Sequence changes in a nanobody modelled against an acyl carrier protein

The surface covered by the binder lay on the acyl carrier protein of Nocardioides glacieisoli, where a mostly greasy patch was bordered by charge. On the target's helices, L68, L71 and I74 offered hydrophobic side chains, with S67, R72, E76, E78, A90 and S91 around them; L87 and the acidic pair D88 and D89 lay in a nearby loop. In this protein family, the serine equivalent to S67 normally carries the phosphopantetheine arm. Structures and outcomes alike were computed, and no binding was measured at the bench.

Target sequence: MRPSLTTAGAVPGARLDSALGRDQKSPARKGTSPMDEFLQFVAEIFEVDVSAISPDTRYGEIPEWDSLMHLRLIGEIEERYEVELPLDDASDIQTLRDFYALTQA

The binder was a nanobody of 118 residues, numbered sequentially along the chain shown rather than by an antibody scheme.

Starting binder sequence: QVQLQESGGGLVQAGGSLRLSCAASGTTFRIPVMGWYRQAPGKEREFVATISDGGRTLYADSVKGRFTISRDNAKNTVYLQMNSLKPEDTAVYYCAVLEKSRSYRPYWGQGTQVTVSS

Backbone model:
């Protein structure tokens, strides 16, 4: 699977921005699971509606999740959850469920 | 503004090796991700390899086992060791980085030509 970067042009200077111009519904907070909170966090990083992703979404499956974003996502999750993900190779993670499971170790 | 200085490209015979370098300067912020992309004439730019500031790597299938990405965090410099080069590796190679301040900002180098002759 080949990830793609969203860019404003070739070189120099590229942007990872993906502007989705629609409102996200705020979920009811009572009863929201930690997995649901994780998906909201990831959706904000990808700048997509949370409905565009699921625990089964795979690396490279959507254009927002390319190789640079994959490594960014690791860093964002480590910062948010105050963990060091136990990975030797970033390609070992395939789904958002895999990411979430690693935060729970 | 992050400035990227690429070096190490050139002409090499098939089966040979080259080492690319890209130094990032002009910032005191973290550079969590650095990497390499390439573009052959008439083709779209394609991913080659990336590396995080913690050393985590990702490679395109076409270069696994032949190319090794590494970085020196103290120098904000990323390297690409390219071994067993093939004519199909001929391309302009671009350094790319993500800088993190309040948000992530991508920067691209100007590219360095790699030509592999048969």

In the starting model, V33 in CDR1 lay against L68 and L71 of the target. The framework residue Y37 hydrogen-bonded to S67 and touched L68, and F47 also met S67. In CDR2, T50 contacted L68, R56 reached I74, L87 and E78, T57 paired backbone to backbone with A90, and L58 sat against S67 and S91. In CDR3, L98 covered L68 and R72, while Y104 rested on R72 and E76. This design was the first incumbent, the running best to which each substitution was compared.

Trial 1 made the CDR2 substitution L58S, which was disfavored by the calculation. The leucine had lain against S67 and S91 of the target; with serine, the model gave no dependable placement of the complex. Serine is smaller and more polar, so a loss of greasy contact probably contributed. The incumbent stayed.

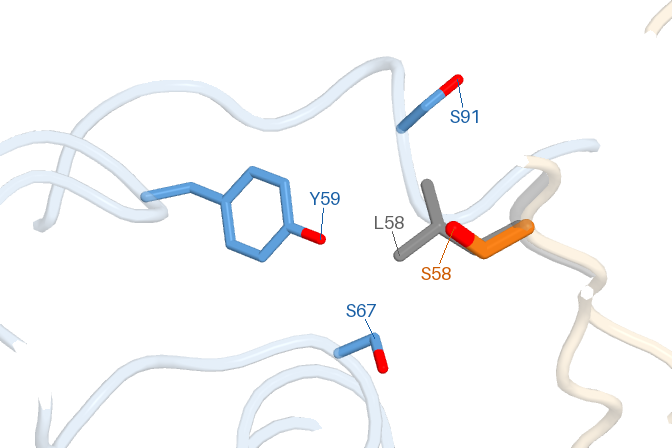
L58S, with the old side chain in gray, the new one in orange and target residues Y59, S67 and S91 in blue, laid onto the earlier design's pose. Each close-up shows one of several predicted models, with close polar atoms joined by dashes; the text goes by what most predictions agree on, which may be fewer bonds.

Trial 2 returned to position 58 with L58I, and predicted affinity was essentially unchanged. I58 kept its contact with S67, lost S91, and met H70, L71 and A90 in a somewhat shifted pose. Isoleucine is as hydrophobic as leucine and similar in size, which may be why the exchange cost little. The incumbent was retained.

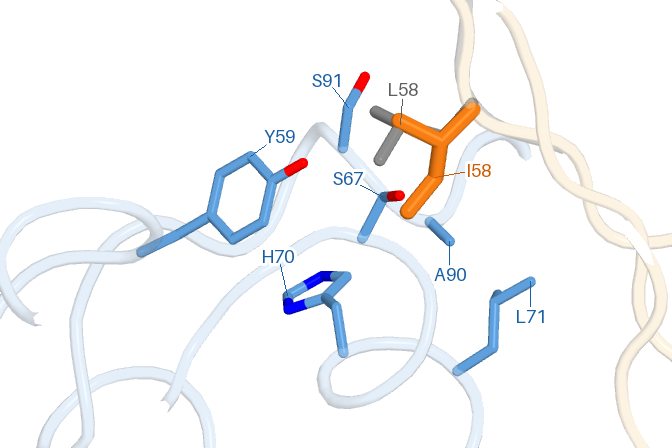
L58I in CDR2, with target residues Y59, S67, H70, L71, A90 and S91.

Trial 3 moved to CDR3 with L98R, for which predicted affinity was lower. In the incumbent, L98 covered L68 and R72 of the target, but no reliable pose emerged for the arginine variant. A positive charge brought close to the target's own R72 would be expected to repel it, a plausible reason for the result. The substitution was not carried forward.

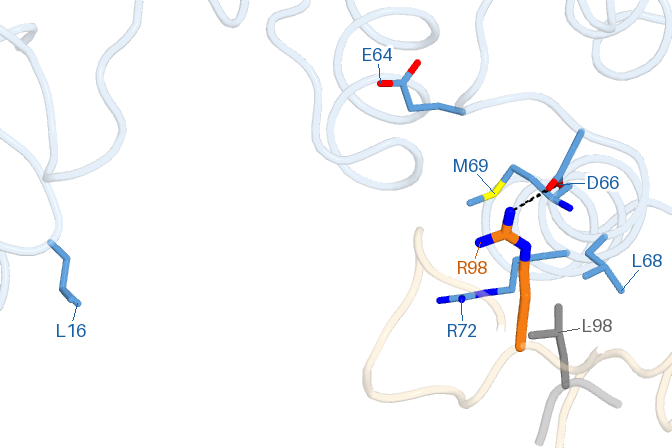
L98R in CDR3, with target residues L16, E64, D66, L68, M69 and R72.

Trial 4 tested V33T in CDR1, and the calculation disfavored it strongly. V33 had rested on the target's L68 and L71, whereas the threonine variant had no trustworthy placement. The two side chains are close in size, so the likelier problem was the polar hydroxyl introduced opposite two leucines. V33 remained in the incumbent.

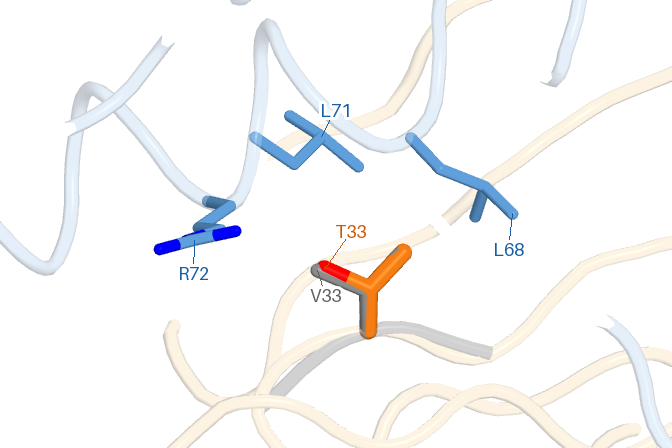
V33T in CDR1, laid onto the earlier design's pose, with target residues L68, L71 and R72.

Trial 5 made the substitution L98I, and predicted affinity was much lower. The leucine's contacts with L68 and R72 of the target could not be compared with new ones, because the model again settled on no dependable pose. Isoleucine is just as greasy as leucine, so hydrophobicity alone does not account for the drop, and the contacts leave it unexplained. L98 was kept.

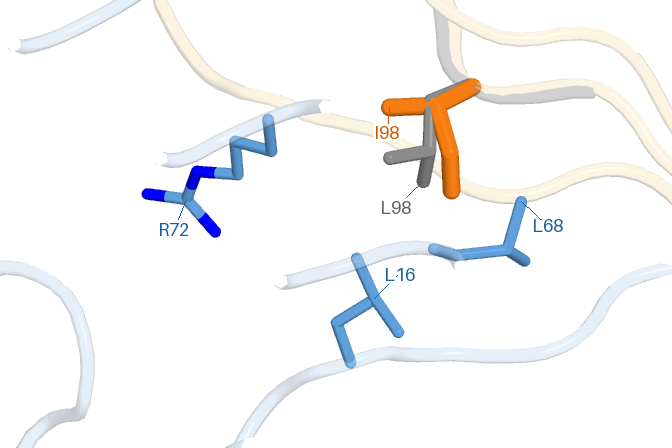
L98I in CDR3, laid onto the earlier design's pose, with target residues L16, L68 and R72.

Trial 6 placed an acid in CDR2 with T57D, a change heavily disfavored by the calculation. T57 had joined the target's A90 through a backbone-to-backbone hydrogen bond, and the aspartate variant gave no confident arrangement. The neighboring loop of the target carries D88 and D89, so repulsion between like charges is a reasonable inference. The incumbent was unchanged.

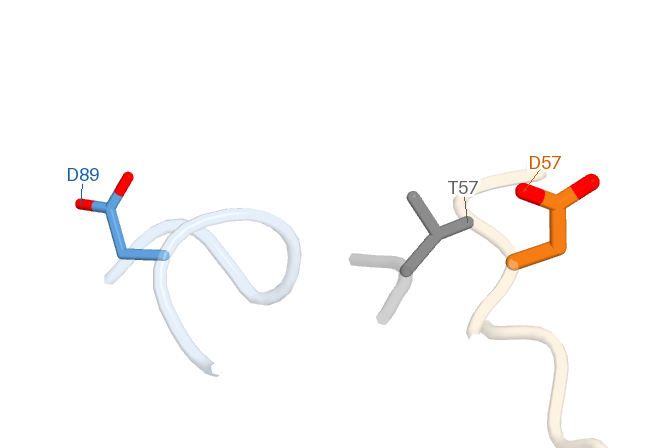
T57D in CDR2, with target residue D89.

Trial 7 replaced a charged residue with a greasy one, R56I, and was favored by the calculation. R56 had touched I74 and L87, formed a salt bridge with E78 and hydrogen-bonded through its side chain to the backbone of L85. I56 gave up both polar links, kept I74 and L87, and added A90. The pose also shifted: V33 gained R72, L58 gained H70, and T57 gained a backbone-to-backbone hydrogen bond with D88, while Y104 lost E76. An uncharged side chain probably suited the hydrophobic pocket better, although the shift may have contributed. The R56I design became the incumbent.

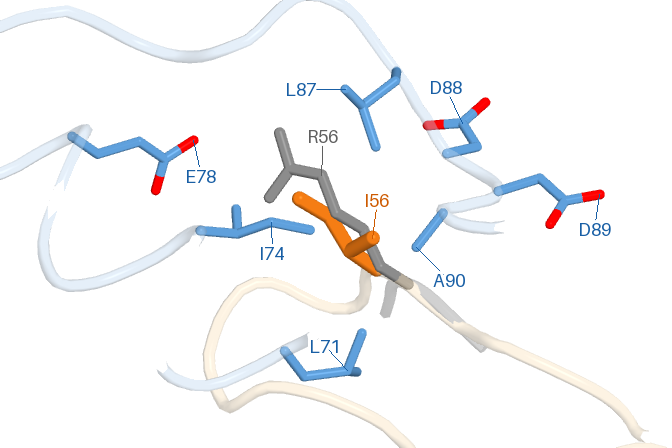
R56I in CDR2, with target residues L71, I74, E78, L87, D88, D89 and A90.

Trial 8 tried L58P on this new background, and predicted affinity was far lower. L58 now lay against S67, H70, A90 and S91 of the target; the proline variant had no reliable pose in which to replace those contacts. Proline is rigid and smaller than leucine, which may have disturbed both the loop and its fit. L58 stayed.

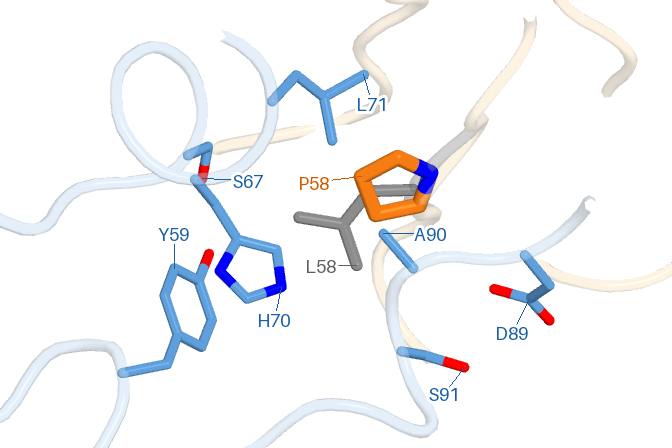
L58P in CDR2, laid onto the earlier design's pose, with target residues Y59, S67, H70, L71, D89, A90 and S91.

Trial 9 exchanged a CDR3 charge for a large aromatic ring, R102W, and the calculation disfavored it. Residue 102 made only marginal contact with E47 and R72 of the target both before and after. The losses lay elsewhere in the binder: A96 no longer met L68, and K100 lost its salt bridge with E79. The bulk of tryptophan may have disturbed the loop around it. The R56I design remained the incumbent.

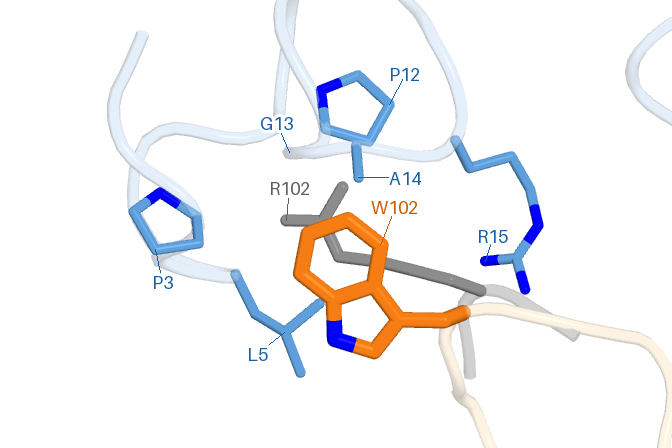
R102W in CDR3, with the old binder laid onto the new pose and target residues P3, L5, P12, G13, A14 and R15.

Trial 10 made the substitution T57Y, and predicted affinity was much higher. T57 had held D88 and A90 by backbone-to-backbone hydrogen bonds, with a further one from its side chain to the backbone of D88. Y57 kept the backbone pairings, lost the side-chain bond, and laid its larger surface against D88 and D89. That broader, uncharged contact is the likeliest source of the gain. T57Y joined R56I in the incumbent.

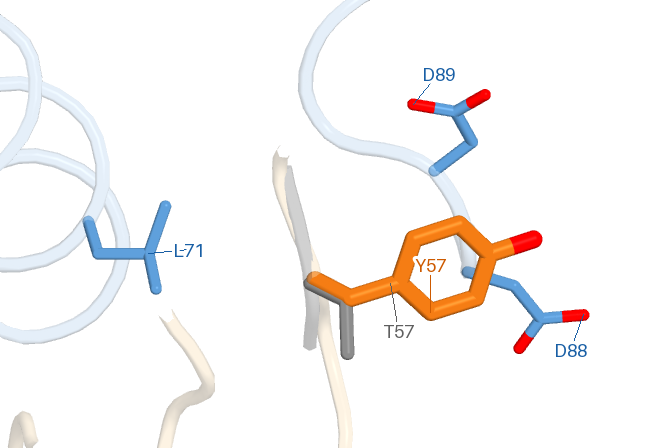
T57Y in CDR2, with target residues L71, D88 and D89.

Trial 11 removed a single hydroxyl from CDR3 with Y104F, and predicted affinity was lower. Y104 had rested on R72 and E76 of the target; F104 instead met E64 and M69. Without its hydroxyl, the ring may have been less suited to the charged pair it left, though this is only an inference. Y104 was retained.

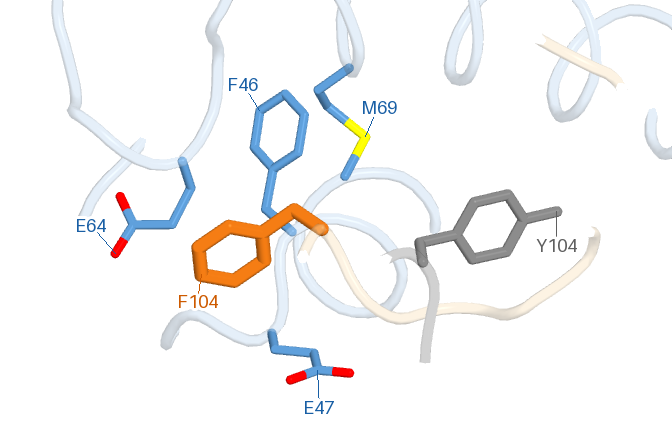
Y104F in CDR3, with the old binder laid onto the new pose and target residues F46, E47, E64 and M69.

Trial 12 put an aromatic residue at position 58, L58Y, which the calculation strongly disfavored. The leucine was by then surrounded by S67, H70, L71, A90 and S91 of the target, and no dependable pose was found with tyrosine. The added bulk was probably too much for so enclosed a site. The incumbent did not change.

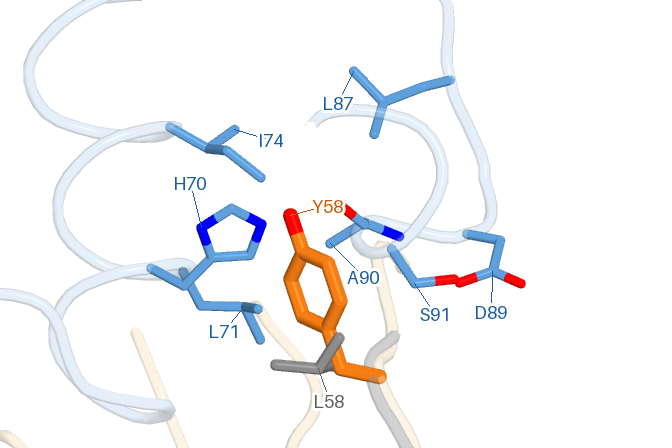
L58Y in CDR2, laid onto the earlier design's pose, with target residues H70, L71, I74, L87, D89, A90 and S91.

Trial 13 tested I56N, for which predicted affinity fell. I56 had covered I74, L87 and A90 of the target. N56 kept only I74 from that set, though its side chain hydrogen-bonded to the backbone of L87, and K100 lost its salt bridge with E79. One new polar link apparently did not repay the lost hydrophobic contact. I56 was kept.

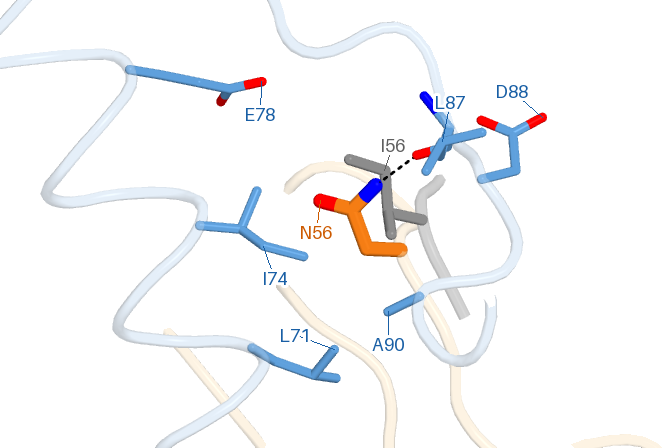
I56N in CDR2, with target residues L71, I74, E78, L87, D88 and A90.

Trial 14 turned to the end of CDR3 with P106N, and the calculation registered no real change. Proline and asparagine alike made only slight contact with L68 of the target, so little was available to gain or lose. The incumbent kept P106.

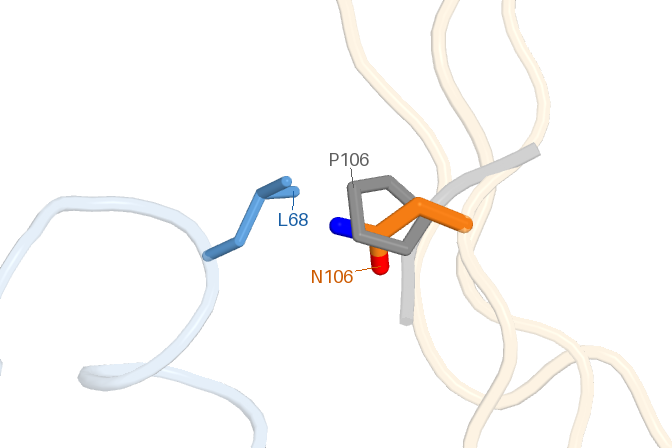
P106N in CDR3, with target residue L68.

Trial 15 placed a ring at position 56, I56F, and predicted affinity was far lower. F56 still touched I74 and L87 of the target and added E78, but lost A90. These modest differences do not fully explain so large a drop; the ring may simply have been too bulky for the site. I56 remained.

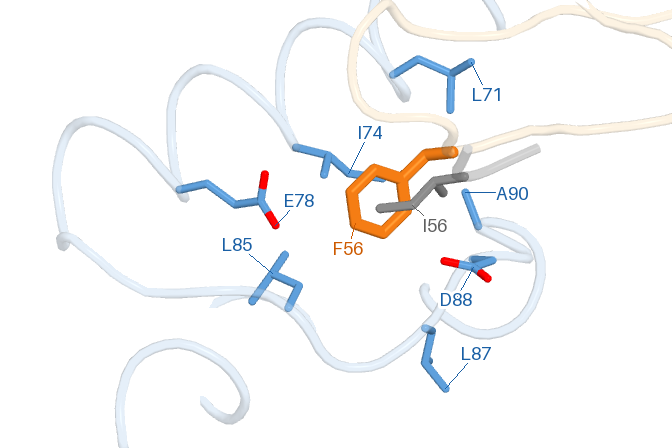
I56F in CDR2, with target residues L71, I74, E78, L85, L87, D88 and A90.

Trial 16 made the substitution I51T in CDR2, and predicted affinity was about the same. Either side chain only grazed L71 of the target, which fits the small effect. The backbone of S103 gained a hydrogen bond to R72, without visible benefit to the prediction. The substitution was not adopted.

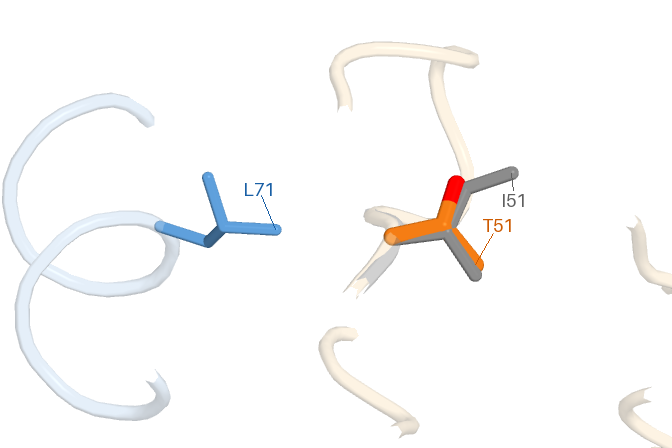
I51T in CDR2, with the old binder laid onto the new pose and target residue L71.

Trial 17 made the substitution P106D, which was favored by the calculation. P106 had made slight contact with L68 of the target, whereas D106 had no steady contact, and the pose shifted. The contacts therefore do not explain the gain. P106D entered the incumbent alongside R56I and T57Y.

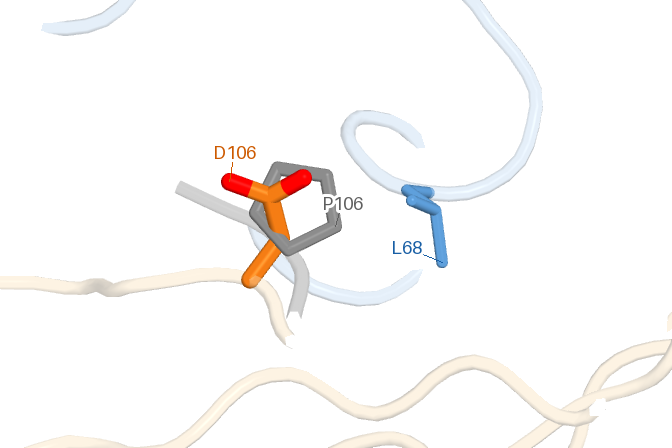
P106D in CDR3, with target residue L68.

The P106D design was the overall best, and its predicted affinity was much higher than that of the starting binder.

Final binder sequence: QVQLQESGGGLVQAGGSLRLSCAASGTTFRIPVMGWYRQAPGKEREFVATISDGGIYLYADSVKGRFTISRDNAKNTVYLQMNSLKPEDTAVYYCAVLEKSRSYRDYWGQGTQVTVSS

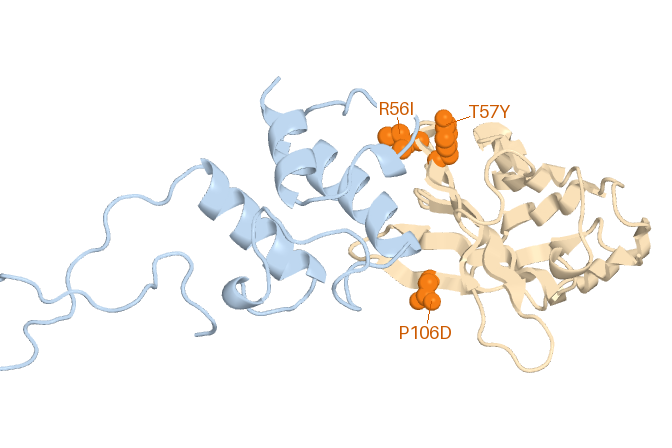
The whole final complex, with the target in pale blue, the binder in pale orange, and the side chains that differ from the start as orange spheres.

Taken together, the predictions favored a binder that met this target with a compact hydrophobic core and an aromatic edge. Position 58 needed a medium-sized greasy side chain: leucine served well and isoleucine matched it in the starting background, while serine, proline and tyrosine were disfavored. Position 98 called for leucine specifically, since both arginine and isoleucine lowered predicted affinity. At position 33, valine suited L68 and L71 better than threonine did. Position 56, facing I74, L87 and A90, favored isoleucine over arginine, asparagine and phenylalanine, so charge, polarity and excess bulk were all best avoided there.

Beside D88 and D89, position 57 favored tyrosine, and the predictions warned against adding another acid. Tyrosine was preferred to phenylalanine at position 104, near R72 and E76, and arginine to tryptophan at position 102. Y37 and F47 contacted S67 throughout but were never varied, so their importance remained untested. Positions 51 and 106 tolerated the polar replacements tried; the benefit of aspartate at 106 was predicted without a contact to account for it, and is better treated as an observation than as a rule.